This site on the signal recognition particle receptor subunit beta from Heterotrichida posed a problem of mixed chemistry. Its helices presented isoleucine, methionine and aromatic side chains, which are best shielded from water, close beside lysine, arginine and acidic groups, which are costly to bury without a partner. A binder had to cover the former while accommodating the latter.

The target sequence was: MGSQISSLCRQLQPKRKYVLIVGQENSGKTTFLYGTKLKPGWEQTDFEHTVGYNYEELRTTSGVLAIFDTPGNEALFPIVRNLYKNLMISGVVYVFRLSNKAIDFIMAKRRLKFLANEPELKKCALSIVCNVSGEIDAQFKEKSYLEKALGVDELKHIDNKEVFVFDAKYSPKESDFVWRWMNERVETDD

The starting design, a helical minibinder of 65 residues, was: GDDDDDDVAEINKDALRFWRKQRQSLKDALENWDGSEDKEELQELQDDADEFLEDLKKELLEKEQ

The two are predicted to dock like this:
């Protein structure tokens, strides 16, 4: 009785695909994740915040995106590394707060290159969310420029990559395109 | 050198002003860099800054075409 029911329940459980949201402190990661209020498809979880990350689930037609909103503080990077060393990560969302200072792009490019070359992450689908916050020079908001400035076009080993540019606070519905894109890419990852 | 001057002359005035602003901002950021006293890391950042400025110049030239 219980064995047959348990087997049937496992057959009906949606597949989970793990996604990390990464980015520096104040990049807008949490605003990006929570900015549209919970909509149909986002599951309320019993996961209580512990040191270092938030956990959310987005139900899709093909399964569930299990999403870790990781810490932006560099001192807490071991938590991020522990996640991708111990989980099969299918996607990475890198959130970068746009700036009028070139040095911020240089530092973001260095961090993105490091993450994209980690053995556990180099096959992941990669979304780069360029969060427009405040007044940003027009040149620094152009997608083609951002792809070059952040070195996205240099990541030849990652086929599934895309840059998104929007204001996470005042245009939060744009995050729906990010999650749709991500789901389409991780859904076919077997 | 003369090659740098030729490239700059092909950029319109607004793009040139923007590029020079970024060059000065990078110079200031690296002169006041407090993230490391490691001279090798600072040299790597300087190299990255030079590359960034060259790439930006190329973008601005392509945009004018």

Every structure and every effect on binding described here was computed, and none was measured. Each variant was built on the best design so far, called the reference, and compared with it. Residues numbered 100 or above belong to the target, and all others to the binder.

## Variant 1: positions 26 and 56

The first variant combined L to H at position 26 with L to F at position 56. L26, on the binder's second helix, had rested against target A102, I103 and I106, while L56, on the third, met Y145. The variant scored far below the reference and could not be placed reliably on the target. A polar histidine may have suited the nonpolar patch poorly, or phenylalanine may have been too bulky, but the two effects could not be separated.

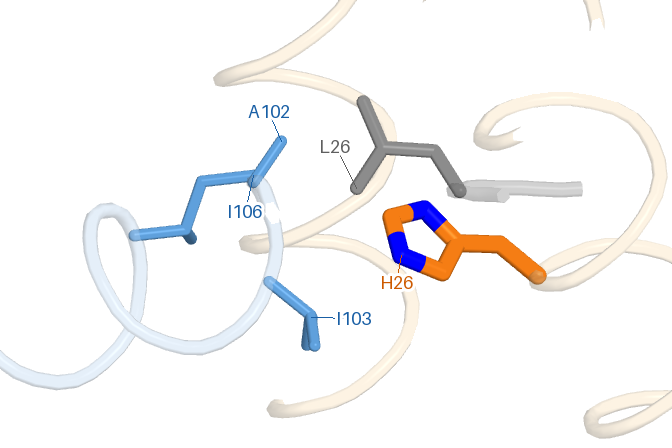
L to H at position 26, overlaid on the reference pose near A102, I103 and I106, with the old side chain gray, the new one orange and target residues blue, as in all close-ups. These views use one predicted model apiece and draw its polar contacts as dashes; some don't hold up in repeat predictions, and the text doesn't count them.

## Variant 2: position 56

Next came L to K at position 56, changing only the leucine that lay against Y145. This was predicted to be very harmful, and no dependable binding geometry emerged. Lysine probably brought a charge where the aromatic ring favored a hydrocarbon neighbor.

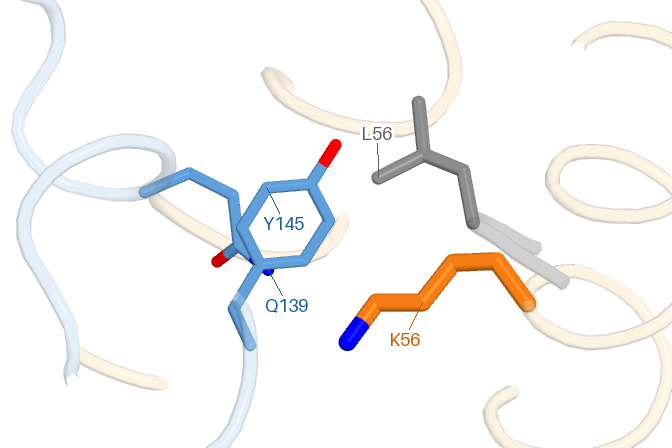
L to K at position 56, superimposed on the reference pose beside Q139 and Y145.

## Variant 3: position 56

The same partner of Y145 was then changed from L to S at position 56. The result was far inferior by the score, with an uncertain placement. Since both a long charged residue and a small polar one fared badly, the likely requirement was a nonpolar side chain of about leucine's size.

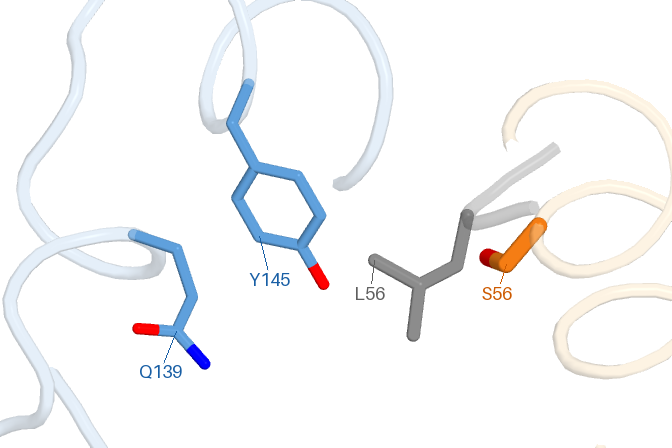
L to S at position 56, with target Q139 and Y145.

## Variant 4: positions 18 and 44

F to I at position 18 was paired with E to Y at position 44. F18, on the second helix, had covered D137, Q139 and F140, whereas E44, on the third, only grazed R110. This variant was expected to be a much weaker binder, and its pose was unresolved. Isoleucine's branching near the backbone or the loss of an acid near R110 could have been responsible.

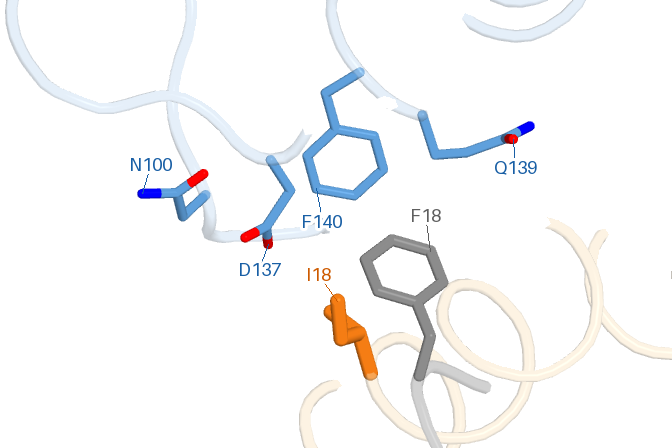
F to I at position 18, laid over the reference pose with N100, D137, Q139 and F140.

## Variant 5: position 59

The replacement E to A at position 59 removed a third-helix glutamate that lay along K148 and formed a salt bridge with it. The variant scored below the reference, without a trustworthy pose. In this background, the charge pair may have helped to anchor the end of the helix.

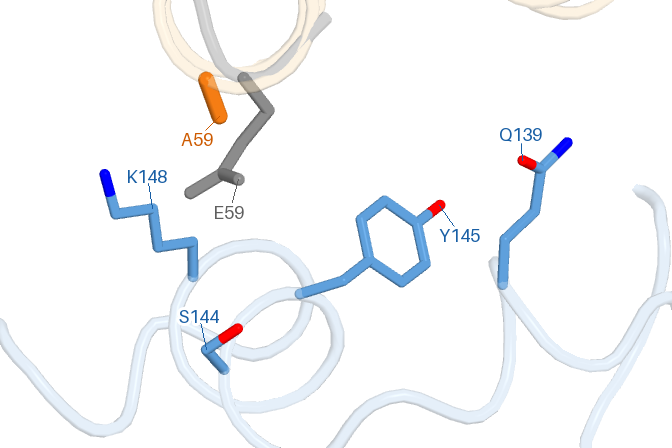
E to A at position 59, shown with Q139, S144, Y145 and K148.

## Variant 6: position 48

D to E at position 48 lengthened a third-helix acid by one methylene. The aspartate had touched I106 and formed a salt bridge with R110. The replacement was predicted to be very helpful, and this variant became the reference.

E48 kept the salt bridge and now also lay against R110. Elsewhere, L60 gained contact with Q139, while L45 lost its packing against R110 and E59 its packing against K148. The extra reach probably let the acid meet the arginine in a more comfortable geometry, allowing the helix to settle differently.

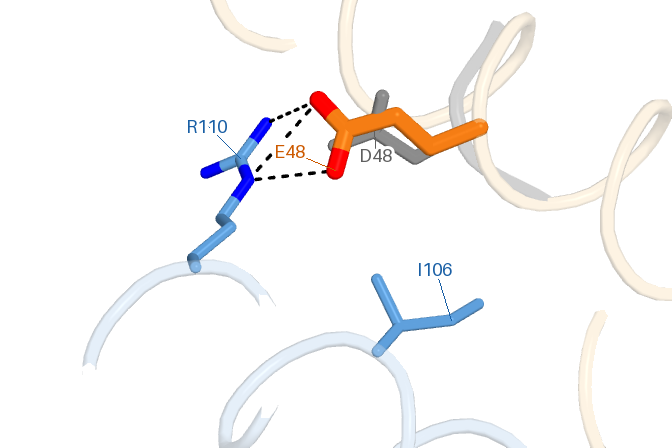
D to E at position 48, next to target I106 and R110.

## Variant 7: positions 25 and 52

S to V at position 25 accompanied F to M at position 52. S25 had merely brushed K101, but F52 sat among A102, F105, I106 and F140. The pair was far inferior by the score and gave no reliable complex. Exchanging a rigid ring for a flexible chain in that hydrophobic cluster seemed the likelier cause, although the valine could not be excluded.

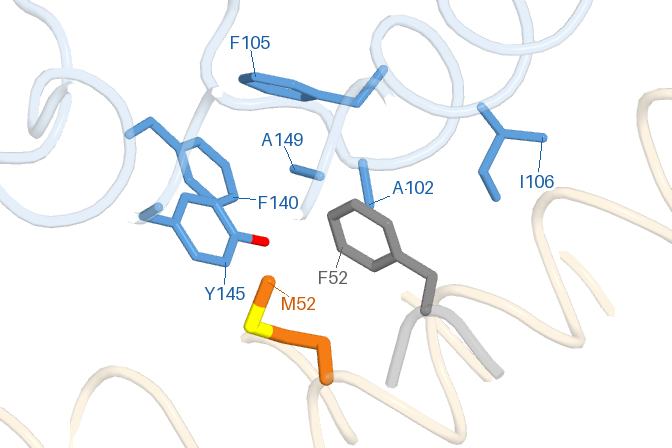
F to M at position 52, overlaid on the reference pose among A102, F105, I106, F140, Y145 and A149.

## Variant 8: positions 29 and 59

This variant joined A to V at position 29 with E to A at position 59. A29, on the second helix, had touched I103, and E59 by now lay against Y145 while still pairing with K148. The combination scored above the reference, and both replacements were carried forward.

V29 stayed on I103, A59 retained the Y145 contact without the salt bridge, and D55 came to rest against K148. Valine may have covered I103 more fully, and D55 may have partly taken over from E59. Alanine at 59 had been unfavorable in variant 5, so its effect apparently depended on context. Because that test preceded E48, neither replacement could be credited alone.

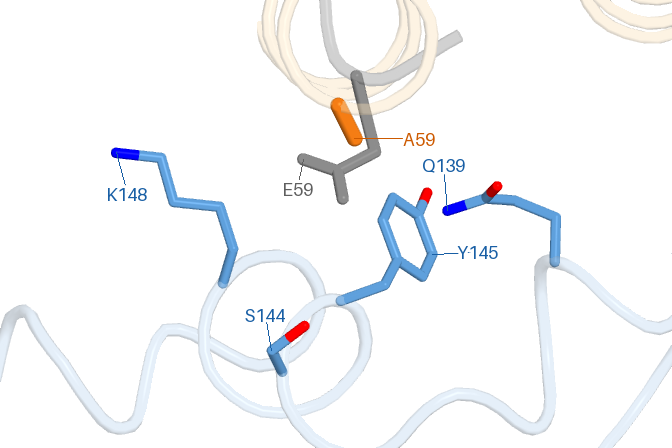
E to A at position 59, with Q139, S144, Y145 and K148 drawn.

## Variant 9: position 18

F to L at position 18 took away the ring that contacted D137 and F140. A much weaker binder was expected, and no convincing pose was found. In this setting, the smaller side chain may have offered too little surface to hold that edge of the interface.

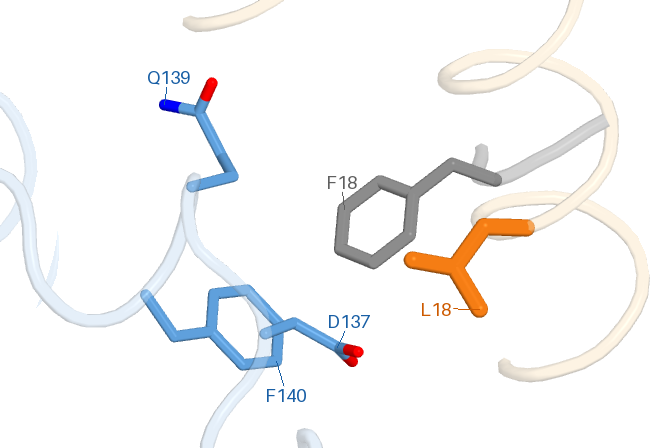
F to L at position 18, superimposed on the reference pose near D137, Q139 and F140.

## Variant 10: position 21

K to R at position 21 exchanged one base for another on the second helix. K21 had paired with D137 in the starting design but no longer made a persistent target contact. The replacement was predicted to be harmless, scoring about level with the reference, and was not kept. R21 found no lasting partner either, which probably explained the indifference, although K63 lost a hydrogen bond to Q139.

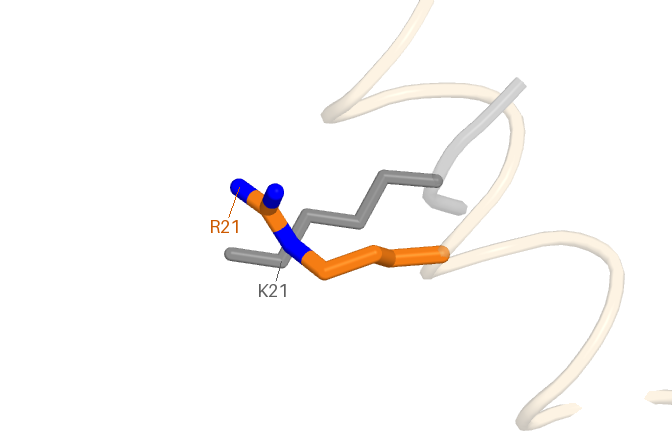
K to R at position 21, with no target residue near enough to draw.

## Variant 11: positions 2 and 23

D to P at position 2, on the first helix, came with R to Y at position 23, on the second. Neither original residue had consistently touched the target. The variant scored far below the reference, and its placement was uncertain. Interface contacts did not explain this, though an effect on the binder's own fold was possible.

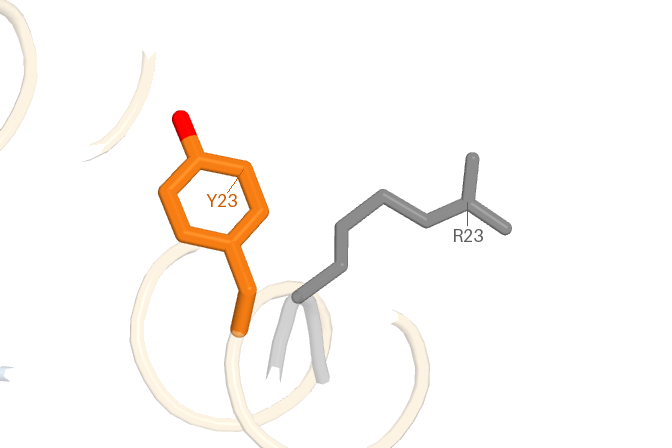
R to Y at position 23, laid over the reference pose, with no target residue in drawing range.

## Variant 12: position 58

K to E at position 58 reversed the charge of a third-helix residue with no regular target partner. It proved inferior by the score. Both E58 and D55 formed salt bridges with K148, but E48 lost its packing against R110 and K63 its hydrogen bond to Q139. The pull toward K148 may have shifted the helix at the expense of more useful contacts.

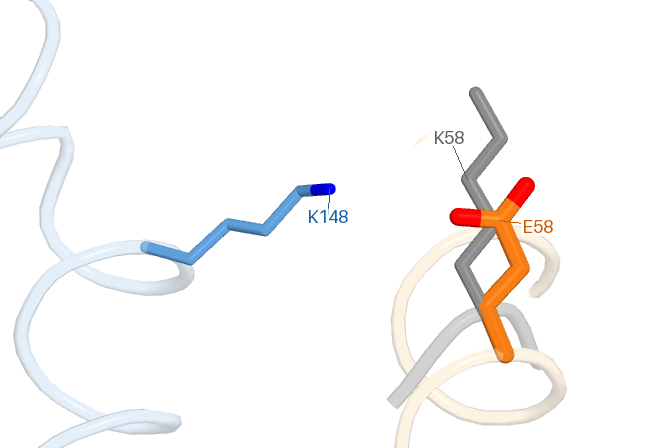
K to E at position 58, beside target K148.

## Variant 13: positions 19 and 44

W to F at position 19 was combined with E to D at position 44. W19, on the second helix, had made no sustained target contact, and E44 lay at the fringe of R110. Together the replacements were predicted to be very harmful, leaving the pose in doubt. The contacts offered little explanation; tryptophan may have supported the fold, or the shorter acid may have mattered.

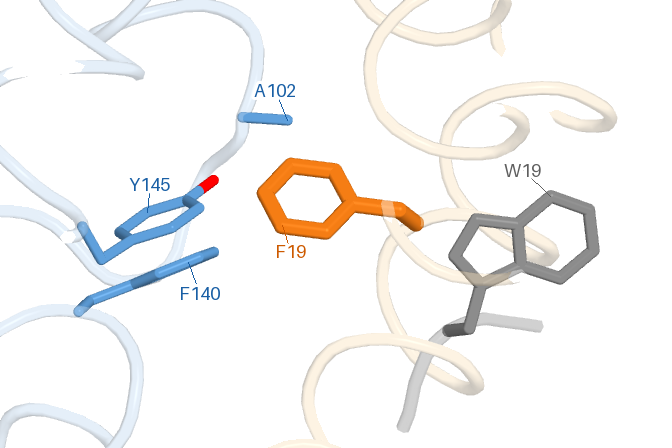
W to F at position 19, overlaid on the reference pose with A102, F140 and Y145.

## Variant 14: position 30

L to F at position 30 enlarged a second-helix residue that had no stable contact with the target. This variant was expected to be a much weaker binder and could not be positioned with confidence. With no direct contact at stake, the ring may have disturbed packing between the binder's helices.

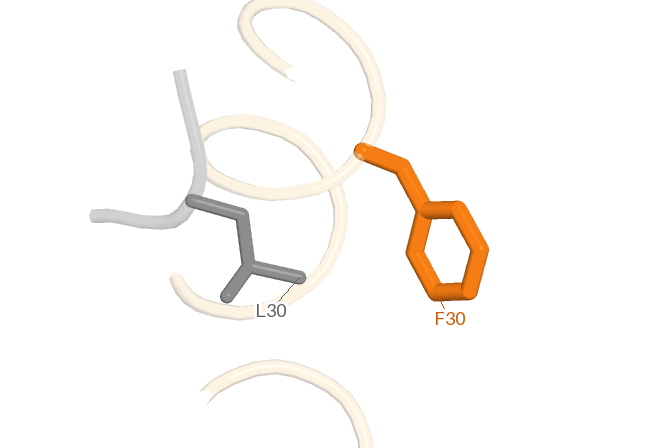
L to F at position 30, superimposed on the reference pose, with no target residue close enough to show.

## Variant 15: positions 18 and 55

F to L at position 18 returned, together with D to N at position 55. F18 had lain against D137 and F140, and D55 against K148. The pair was superior by the score and became the reference.

L18 contacted D137, Q139 and F140, while N55 remained against K148. Leucine alone had fared badly on the same reference in variant 9, so asparagine made the difference between those two variants, although it was never tested with F18. A neutral amide may have let the binder seat itself in a way that suited leucine, but the contacts did not establish a mechanism.

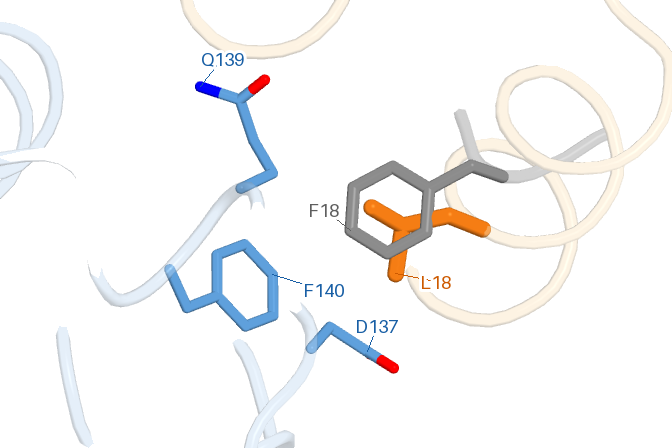
F to L at position 18, with target D137, Q139 and F140.

## The final design

Variant 15 was the best overall. It carried L18, V29, E48, N55 and A59, scored far above the starting design, and had a confidently predicted interface.

Its sequence was: GDDDDDDVAEINKDALRLWRKQRQSLKDVLENWDGSEDKEELQELQDEADEFLENLKKALLEKEQ

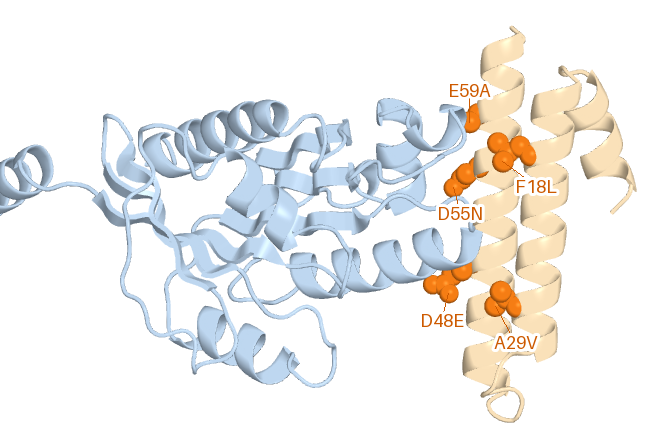
The whole final complex, with the target pale blue, the binder pale orange and side chains that differ from the start as orange spheres.

## What the target wanted

The predictions favored a nonpolar center, with binder F52 among target A102, F105, I106 and F140, and L56 against F140 and Y145. L26 and V29 covered I103, and W33 lay on M107. Q22 formed hydrogen bonds to the backbone of N100 and A102, although neither it nor W33 was varied. Direct evidence was strongest at position 56, where leucine was much preferred to lysine or serine.

Around that center, the predictions favored glutamate over aspartate at position 48, facing R110. In the final model E41 also paired with R110, and E51 with K109 despite the nearby like charge of E154. Near K148, neutral N55 and small A59 were favored within their combinations, and leucine served at position 18 only alongside N55.

The predictions argued against polar side chains at 56, an added acid at 58 and an aromatic ring at 30. They also cautioned against treating an extra salt bridge as a sure gain, or a residue outside the interface as free to change.